# Nanobody contacts on a GDP-mannose 4,6-dehydratase

A glutamate near the start of the target chain sets a negative charge close to a group of greasy side chains. The target is GDP-mannose 4,6-dehydratase from a Chloroflexota bacterium, possibly just one domain of it, and the binder is a nanobody. None of these binders has been made or assayed, so every structure and binding effect is a prediction.

Target sequence: MTEKFLVTGGAGFTGSHLCEKLVHNGHHVVAIDDLSTGRLENIQHLRPLPNFQFVRETITNLQVLDHLTSEADIVVHR

Starting nanobody: QVQLVESGGGLVQAGGSLRLSCAASGISVSILVVAWYRQDPGKQRALVARIYTDGSTRYDDSVKGRFTISRDNAKNTVHLQMNSLKPEDTAVYYCNAVDLDTVDFYWGQGTQVTVSS

Predicted complex (target, then binder):
């Protein structure tokens, strides 16, 4: 069963491990992170995968956040 | 050990009602995103209804206005009230839960719903 996840803070330490788990379980994952504390290296191995997308953006950009949320089945905040 | 057990399925005539229950043990339903899925032979499981931890809900368009998902924290159960049933609603219904802290998924064994004309 495949779900679409939006993970905020997805390039952070805990967020990236969560993204890993979800991707490897066959779910579609969009990670949003402005990289203020998150690090791109935490998710670099996921970026080539067809079921992972990274959006470099702040969650205060409500236009982007609302769009990503509308496309997601489940939102996880980290 | 977390378990989900569905009940309430059965045979019902078109236009009738059923109430499905998903009883959780080993975890509180109050912290879970809980959903009902249906499975038709040869197809993947499809979302019917979902209830989020904040109490908000989503429904498949085919069941809007006829089905209602609800959470009963005191009984540690989630229900699917199925009204105005149609033969097209015939399927195996599964309870699914997601713990957002661990991102662990739990599934029940399914309950058969059969709607006769």
């Amino acid at each position: 069963m495949t779900e679409k996840f939006l993970v905020t803070g997805g390039a952070g330490f805990t967020g990236s491990h969560l993204c890993e788990k979800l991707v490897h379980n066959g779910h579609h994952v969009v990670a949003i992170d402005d990289l203020s504390t998150g690090r791109l290296e935490n998710i670099q191995h996921l970026r080539p995968l067809p079921n992972f997308q990274f959006v470099r953006e702040t969650i205060t950009n409500l236009q982007v956040l609302d769009h990503l949320t509308s496309e997601a089945d489940i939102v996880v905040h980290r | 050990q977390v378990q989900l057990v569905e009940s309430g399925g059965g045979l019902v005539q078109a236009g009738g009602s059923l109430r499905l229950s998903c009883a959780a043990s080993g975890i509180s339903v109050s912290i879970l995103v809980v959903a009902w899925y249906r499975q038709d032979p040869g197809k993947q499981r499809a979302l019917v209804a979902r209830i989020y931890t904040d109490g908000s809900t989503r429904y498949d368009d085919s069941v809007k206005g006829r089905f209602t998902i609800s959470r009963d924290n005191a009984k540690n159960t989630v229900h699917l009230q199925m009204n105005s049933l149609k033969p097209e609603d015939t399927a195996v219904y599964y309870c699914n839960a997601v713990d957002l802290d661990t991102v662990d998924f739990y599934w029940g064994q399914g309950t058969q719903v059969t709607v006769s004309s």

Numbering runs sequentially along each chain and follows no antibody scheme. At the start, the target's Glu3 meets the binder's Tyr37 and Arg50. The binder's second variable loop, CDR2, reaches the target's Ala72 and Asp73, while CDR3 lies against Phe5, Leu18, Lys21, Leu22, His27 and Arg78. Every swap is in the binder, and each trial is compared with the parent sequence, the best design up to that point.

## Where CDR2 and CDR3 meet the target

Trial 1 puts glutamine in place of Tyr52, asparagine in place of Thr102 and isoleucine in place of Val103, and predicted binding is weaker. Positions 52 and 102 keep their hydrogen bonds, but Ile103 loses the target's Leu22. Binder Asp104 also loses its salt bridge to target Lys21, and Asp101 its backbone bond to target Arg78. New contacts with the target's Asp73 and Ile74 apparently fail to compensate.

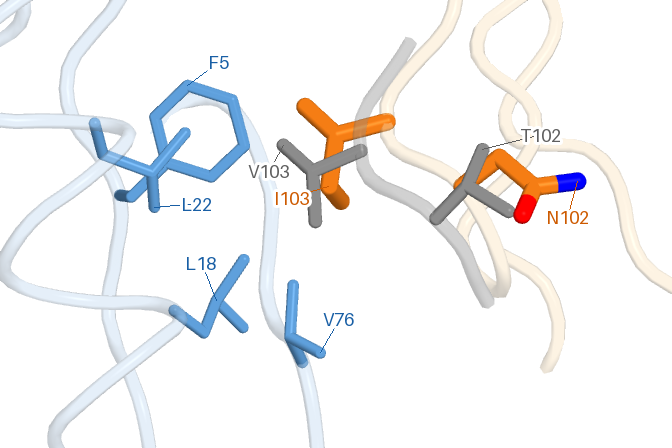
Isoleucine at 103 and asparagine at 102 near target Phe5, Leu18 and Leu22, with old side chains gray, new ones orange and target residues blue. Dashes in these pictures mark polar contacts in a single prediction; the description keeps to bonds found in a majority of the models.

Trial 2, with valine in place of Arg58 and tyrosine in place of Phe105, is strongly disfavored by the calculation. No reliable binding arrangement emerges. Arg58 donates a hydrogen bond to the backbone of target Ala72, which valine's side chain cannot do, and Phe105 rests on target Phe5 and His27. Either swap could be responsible.

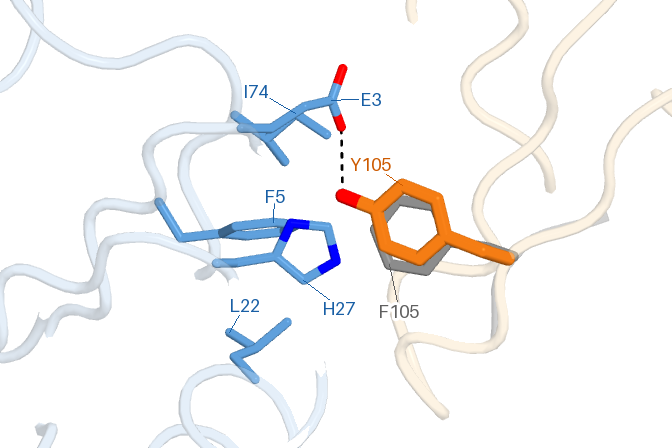
Tyrosine at 105 near target Glu3, Phe5 and His27.

In trial 3, phenylalanine in place of Arg58 and glutamate in place of Thr102 make predicted binding much weaker. Again the complex is uncertain. Thr102 bonds to target Lys21 through its backbone, which glutamate could also do, so suspicion falls more on the missing arginine.

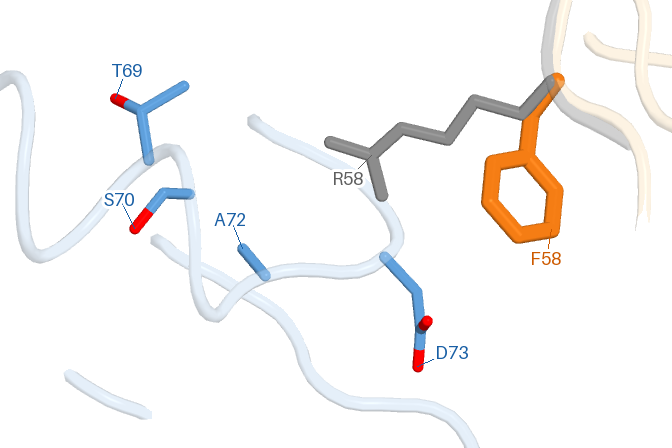
Phenylalanine at 58, overlaid on the parent's pose, near target Ala72 and Asp73.

## CDR1 and the region around target Glu3

Trial 4 uses alanine in place of Ser28 and leucine in place of Ile31, and the calculation favors it. Neither CDR1 position touches the target steadily, before or after, but binder Val98 now packs against target Ile74. A small adjustment of the loops might explain this. Both swaps enter the parent sequence.

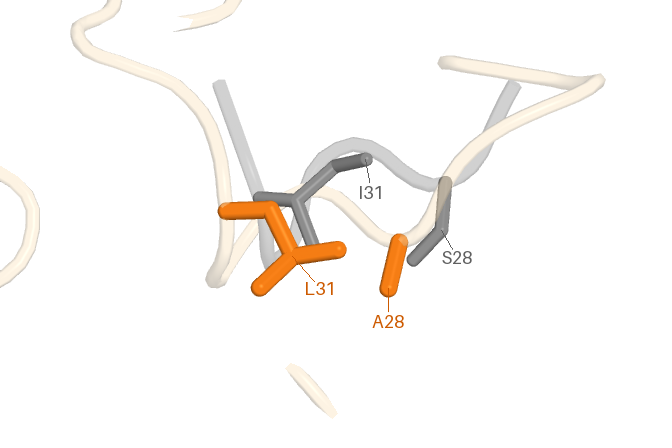
Alanine at 28 and leucine at 31, with no target residue close enough to draw.

Trial 5 brings threonine in place of both Val34 and Leu100, with tyrosine in place of Phe105, and predicted binding is essentially unchanged. Phe105 by now touches target Glu3 as well as Phe5 and His27. Tyrosine keeps these contacts, reaches target Met1 and hydrogen-bonds to Glu3. Thr100 retains the backbone bond to target Arg78, binder Asp101 gains a salt bridge there, and position 34 stays out of contact. The extra contacts bring no net gain, and the parent sequence stands.

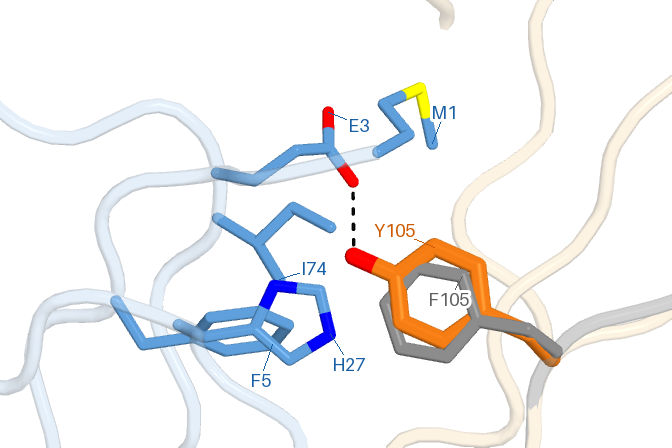
Tyrosine at 105 beside target Met1, Glu3, Phe5 and His27.

## The charged contacts of CDR2 and CDR3

With asparagine in place of Arg58 and tryptophan in place of Phe105, trial 6 is heavily disfavored. The model cannot place the binder reliably. Tryptophan may be too bulky beside target Phe5 and His27. Arg58 only grazes target Ala72 and Asp73 in this parent, yet its loss is again part of the change.

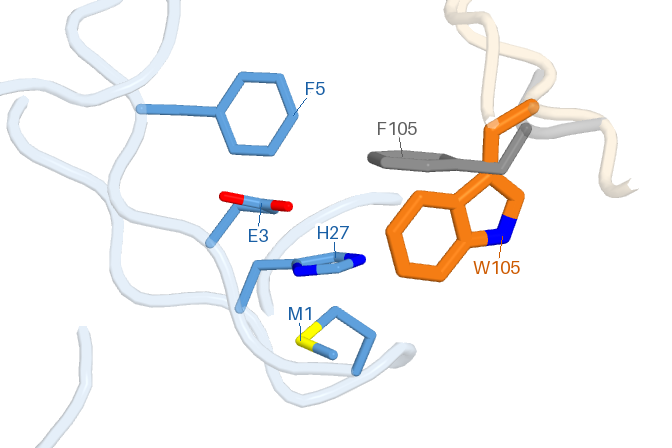
Tryptophan at 105, overlaid on the parent's pose, near target Glu3, Phe5 and His27.

Trial 7 pairs asparagine in place of Arg58 with lysine in place of Thr102, and predicted binding is far weaker. No dependable pose forms. Lysine would add positive charge where the binder's backbone meets target Lys21, but removing Arg58 is the common thread with earlier trials.

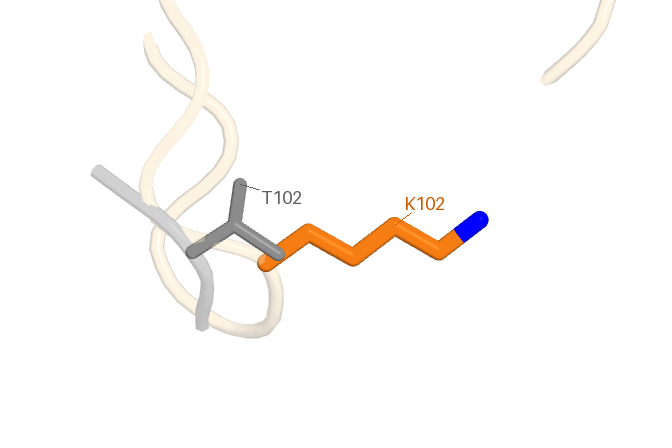
Lysine at 102, overlaid on the parent's pose, with no target residue close enough to draw.

The swaps of trial 8, serine in place of Ala28, glutamate in place of Arg58 and isoleucine in place of Leu100, are strongly disfavored. The binder's position becomes uncertain. Position 28 has no steady contact to lose, and Leu100 holds target Arg78 through its backbone. Glutamate, however, reverses the charge near target Asp73 and may be repelled.

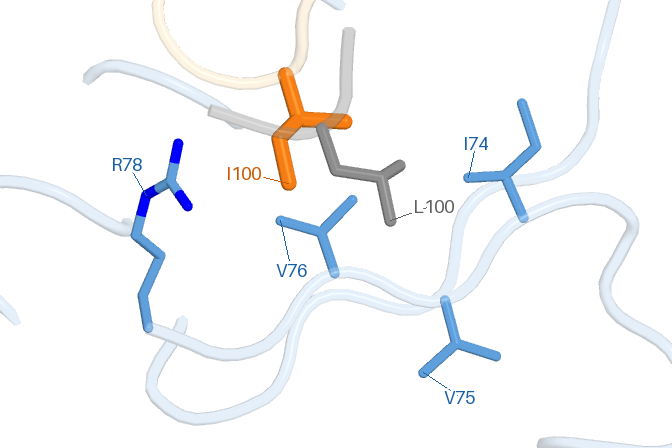
Isoleucine at 100 near target Ile74, Val76 and Arg78.

Trial 9 has glutamine in place of Arg58, asparagine in place of Thr102 and phenylalanine in place of Asp104, and predicted binding is much weaker. The pose is unresolved, and phenylalanine cannot reproduce Asp104's salt bridge to target Lys21. Hydrophobic, neutral polar and acidic replacements for Arg58 have now all accompanied a lost pose. Its positive charge may matter more than its light contacts suggest, though it is never swapped alone.

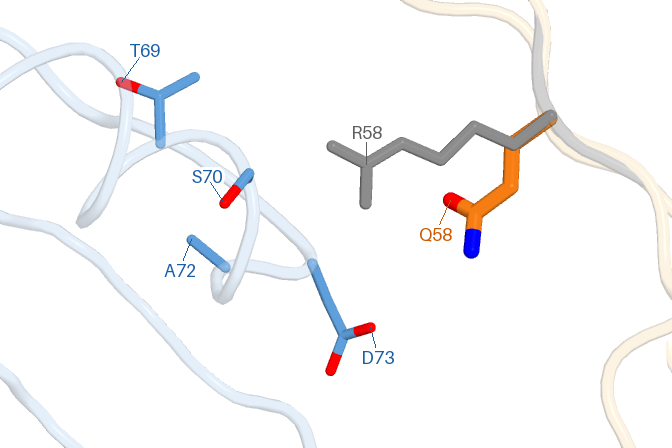
Glutamine at 58, overlaid on the parent's pose, near target Ala72 and Asp73.

In trial 10, serine in place of Arg50 and asparagine in place of Asp104 are sharply disfavored. No convincing complex remains. The swaps remove the charges behind two salt bridges, to target Glu3 and Lys21 respectively, so their separate costs are unknown.

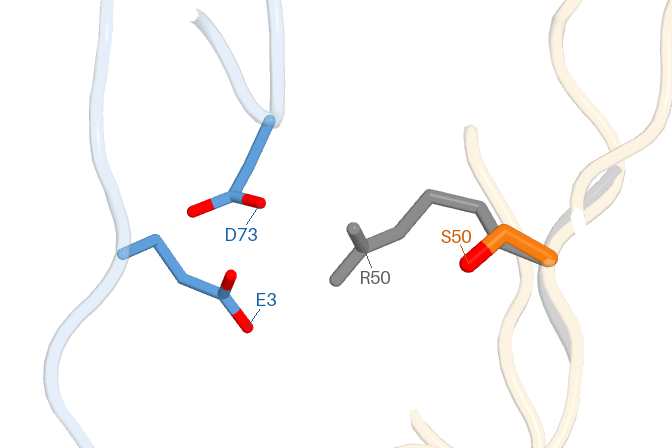
Serine at 50, overlaid on the parent's pose, near target Glu3 and Asp73.

## Position 105 and the contacts at target Arg78

Trial 11 combines isoleucine in place of Thr53, threonine in place of Leu100 and tyrosine in place of Phe105, leaving predicted binding about level. Position 53 makes no steady contact. As in trial 5, Tyr105 adds target Met1 and a hydrogen bond to Glu3, and binder Asp101 forms a salt bridge with target Arg78. Nothing is carried forward.

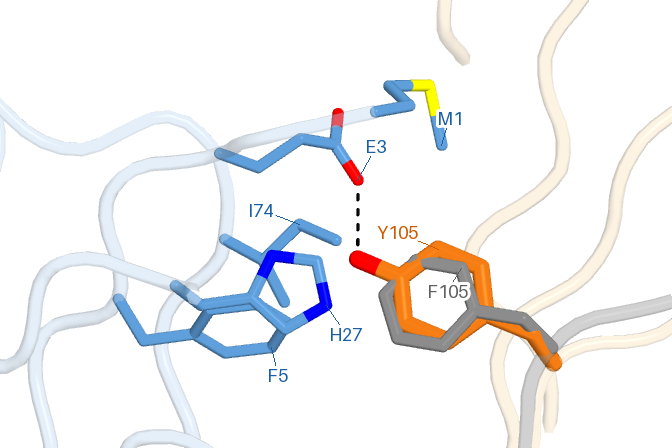
Tyrosine at 105 among target Met1, Glu3, Phe5 and His27.

Trial 12 takes phenylalanine in place of Leu32, isoleucine in place of Thr53 and tyrosine in place of Phe105, and predicted binding is stronger. Tyr105 again gains target Met1 and the bond to Glu3, whose carboxylate is a good acceptor for a hydroxyl. Positions 32 and 53 have no steady target contact. The advantage over trial 11 must involve adding Phe32, keeping Leu100 or both, though the contacts do not show how. All three swaps join the parent sequence.

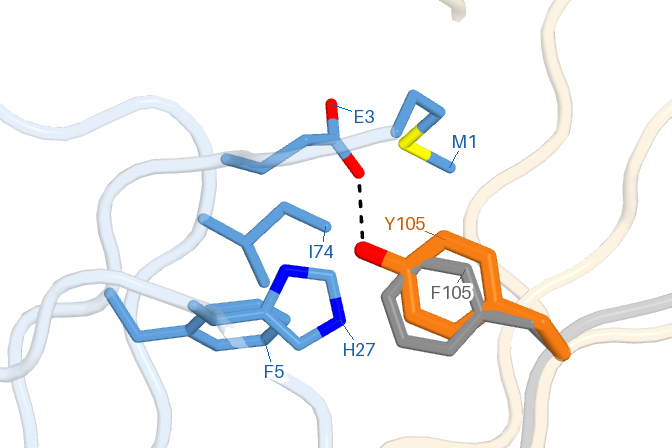
Tyrosine at 105 with target Met1, Glu3, Phe5, His27 and Ile74.

Threonine in place of Val34 and asparagine in place of Asp101 make up trial 13, which is favored by the calculation. Position 34 stays off the target, and Asn101 keeps the backbone bond to target Arg78. The contacts leave the gain unexplained, but a negative charge at 101 is evidently dispensable. This becomes the parent sequence.

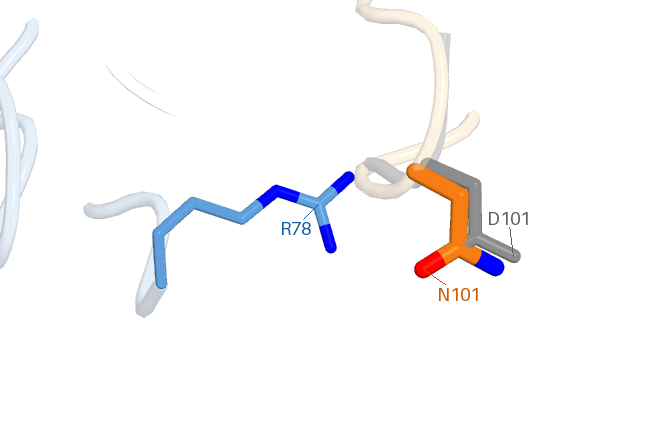
Asparagine at 101 beside target Arg78.

Trial 14 places threonine in place of Val33, isoleucine in place of Val98 and phenylalanine in place of Tyr105, and predicted binding is far weaker. Position 33 has no steady contact either way, and Ile98 still packs on target Ile74. Phe105 keeps the ring's packing partners but loses the hydrogen bond to target Glu3, making the hydroxyl the leading suspect.

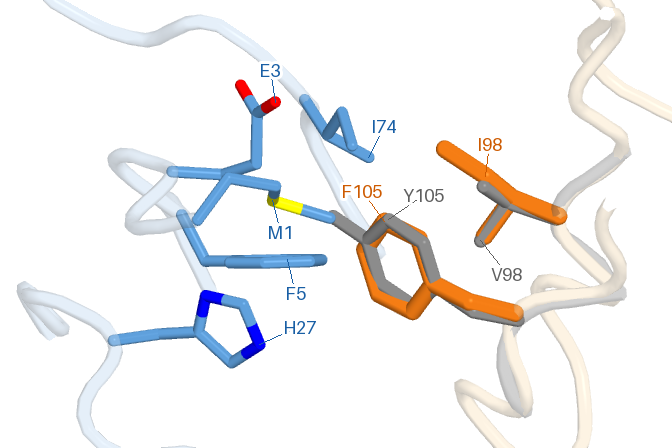
Phenylalanine at 105 and isoleucine at 98 near target Glu3, Phe5 and Ile74.

## Target Asp73 and the helix around Lys21

For trial 15, phenylalanine stands in place of both Tyr52 and Tyr105, and the calculation strongly disfavors the pair. Removing two hydroxyls costs two hydrogen bonds, from 52 to the backbone of target Asp73 and from 105 to target Glu3. Phe52 is left with only glancing contact. Together with trial 14, this suggests that ring packing alone is insufficient at 105 in this parent.

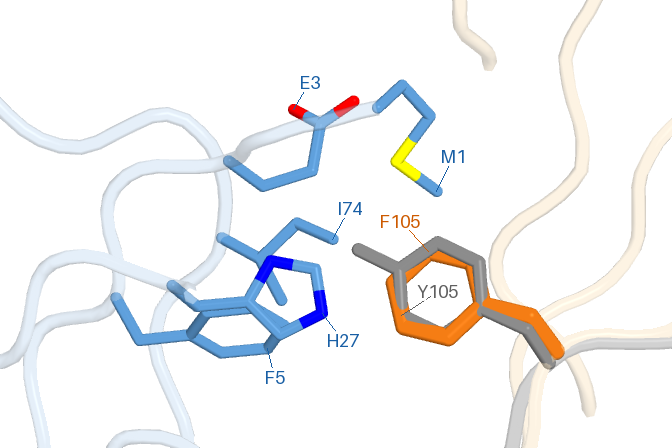
Phenylalanine at 105 near target Met1, Glu3, Phe5 and His27.

Predicted binding is much weaker in trial 16, with lysine in place of Tyr52, alanine in place of Thr102 and leucine in place of Asp104. The model finds no trustworthy pose. Lysine might seem to suit target Asp73, but Tyr52 bonds to that residue's backbone, where geometry probably matters more than charge. Alanine could preserve the backbone bond to target Lys21, whereas leucine cannot form the salt bridge.

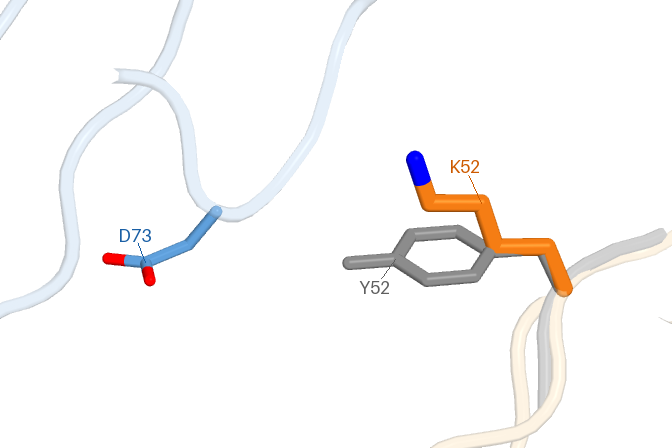
Lysine at 52, overlaid on the parent's pose, near target Asp73.

Trial 17, with isoleucine in place of Tyr52, threonine in place of Val103 and asparagine in place of Asp104, is heavily disfavored. The binder has no well-defined placement. The swaps remove a hydrogen-bond donor, add polarity where Val103 packs on target Lys21 and Leu22, and neutralize Lys21's partner. Any of these could contribute.

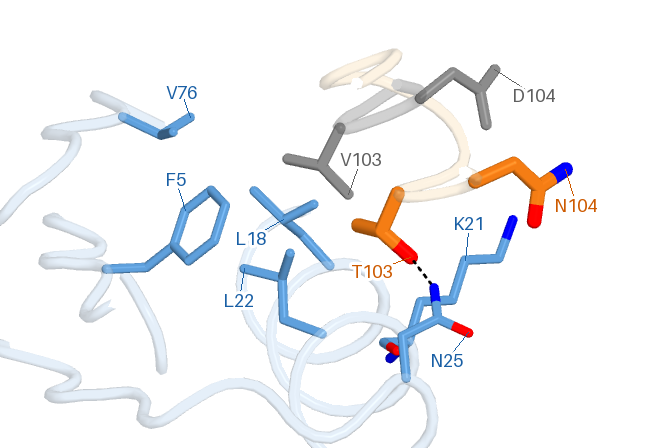
Threonine at 103 and asparagine at 104 near target Leu18, Lys21 and Leu22.

In trial 18, lysine in place of Tyr52 and arginine in place of Val103 leave predicted binding far weaker. The pose is uncertain even with Asp104 retained. Besides the loss of Tyr52, a long, positive side chain probably fits poorly against the target's greasy Leu22 and positive Lys21.

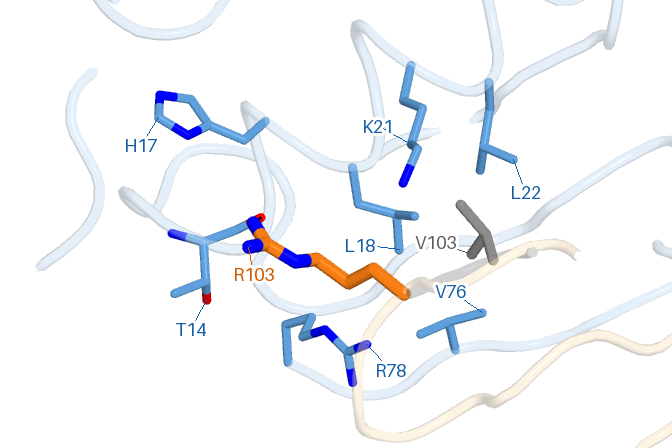
Arginine at 103 near target Leu18, Lys21, Leu22 and Arg78.

Trial 19 introduces methionine in place of both Leu100 and Thr102, with arginine in place of Tyr105, and is strongly disfavored. No reliable complex emerges. Leu100 only brushes the target in this parent, and Thr102 binds through its backbone. Arginine could in principle pair with target Glu3, but it gives up the ring that packs on Phe5 and His27, plausibly the larger loss.

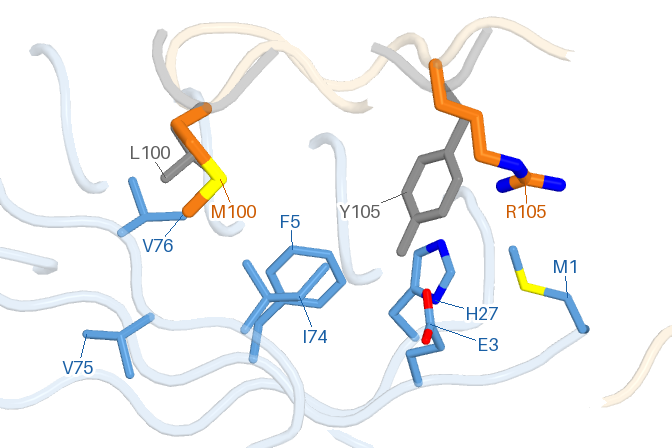
Arginine at 105 and methionine at 100, overlaid on the parent's pose, near target Glu3, Phe5, His27 and Val76.

## What this target wants from a binder

The best design comes from trial 13, with a confidently modelled interface and much stronger predicted binding than the start. It carries Ala28, Leu31, Phe32, Thr34, Ile53, Asn101 and Tyr105.

Final nanobody: QVQLVESGGGLVQAGGSLRLSCAASGIAVSLFVTAWYRQDPGKQRALVARIYIDGSTRYDDSVKGRFTISRDNAKNTVHLQMNSLKPEDTAVYYCNAVDLNTVDYYWGQGTQVTVSS

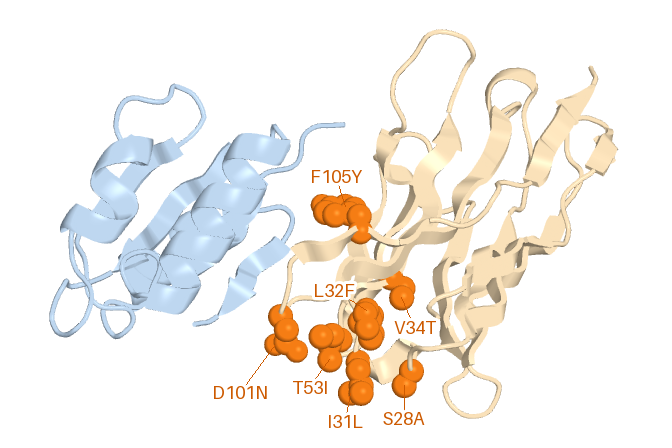
The final complex, with the target pale blue, the binder pale orange and side chains that differ from the start as orange spheres.

The predictions favor surrounding target Glu3 with polar partners: a salt bridge from binder Arg50 and hydrogen bonds from Tyr37 and Tyr105. Position 105 also supplies a ring for target Phe5 and His27, while the binder's Gln44 and Trp107 pack on target Met1. CDR2 does best with Tyr52 and Arg58, which bond to the target backbone at Asp73 and Ala72.

In CDR3, the predictions favor compact hydrophobic valines at 98 and 103, against target Ile74 and Leu22 respectively, and acidic Asp104 opposite target Lys21. Asn101 and Thr102 bind through their backbones. The gains also include swaps with no steady target contact, especially in CDR1.

Because swaps come in groups, individual roles remain inferences. On that evidence, avoid replacing Arg58, removing the charges at 50 and 104, stripping the hydroxyls from 52 and 105, or putting a polar or bulky side chain at 103.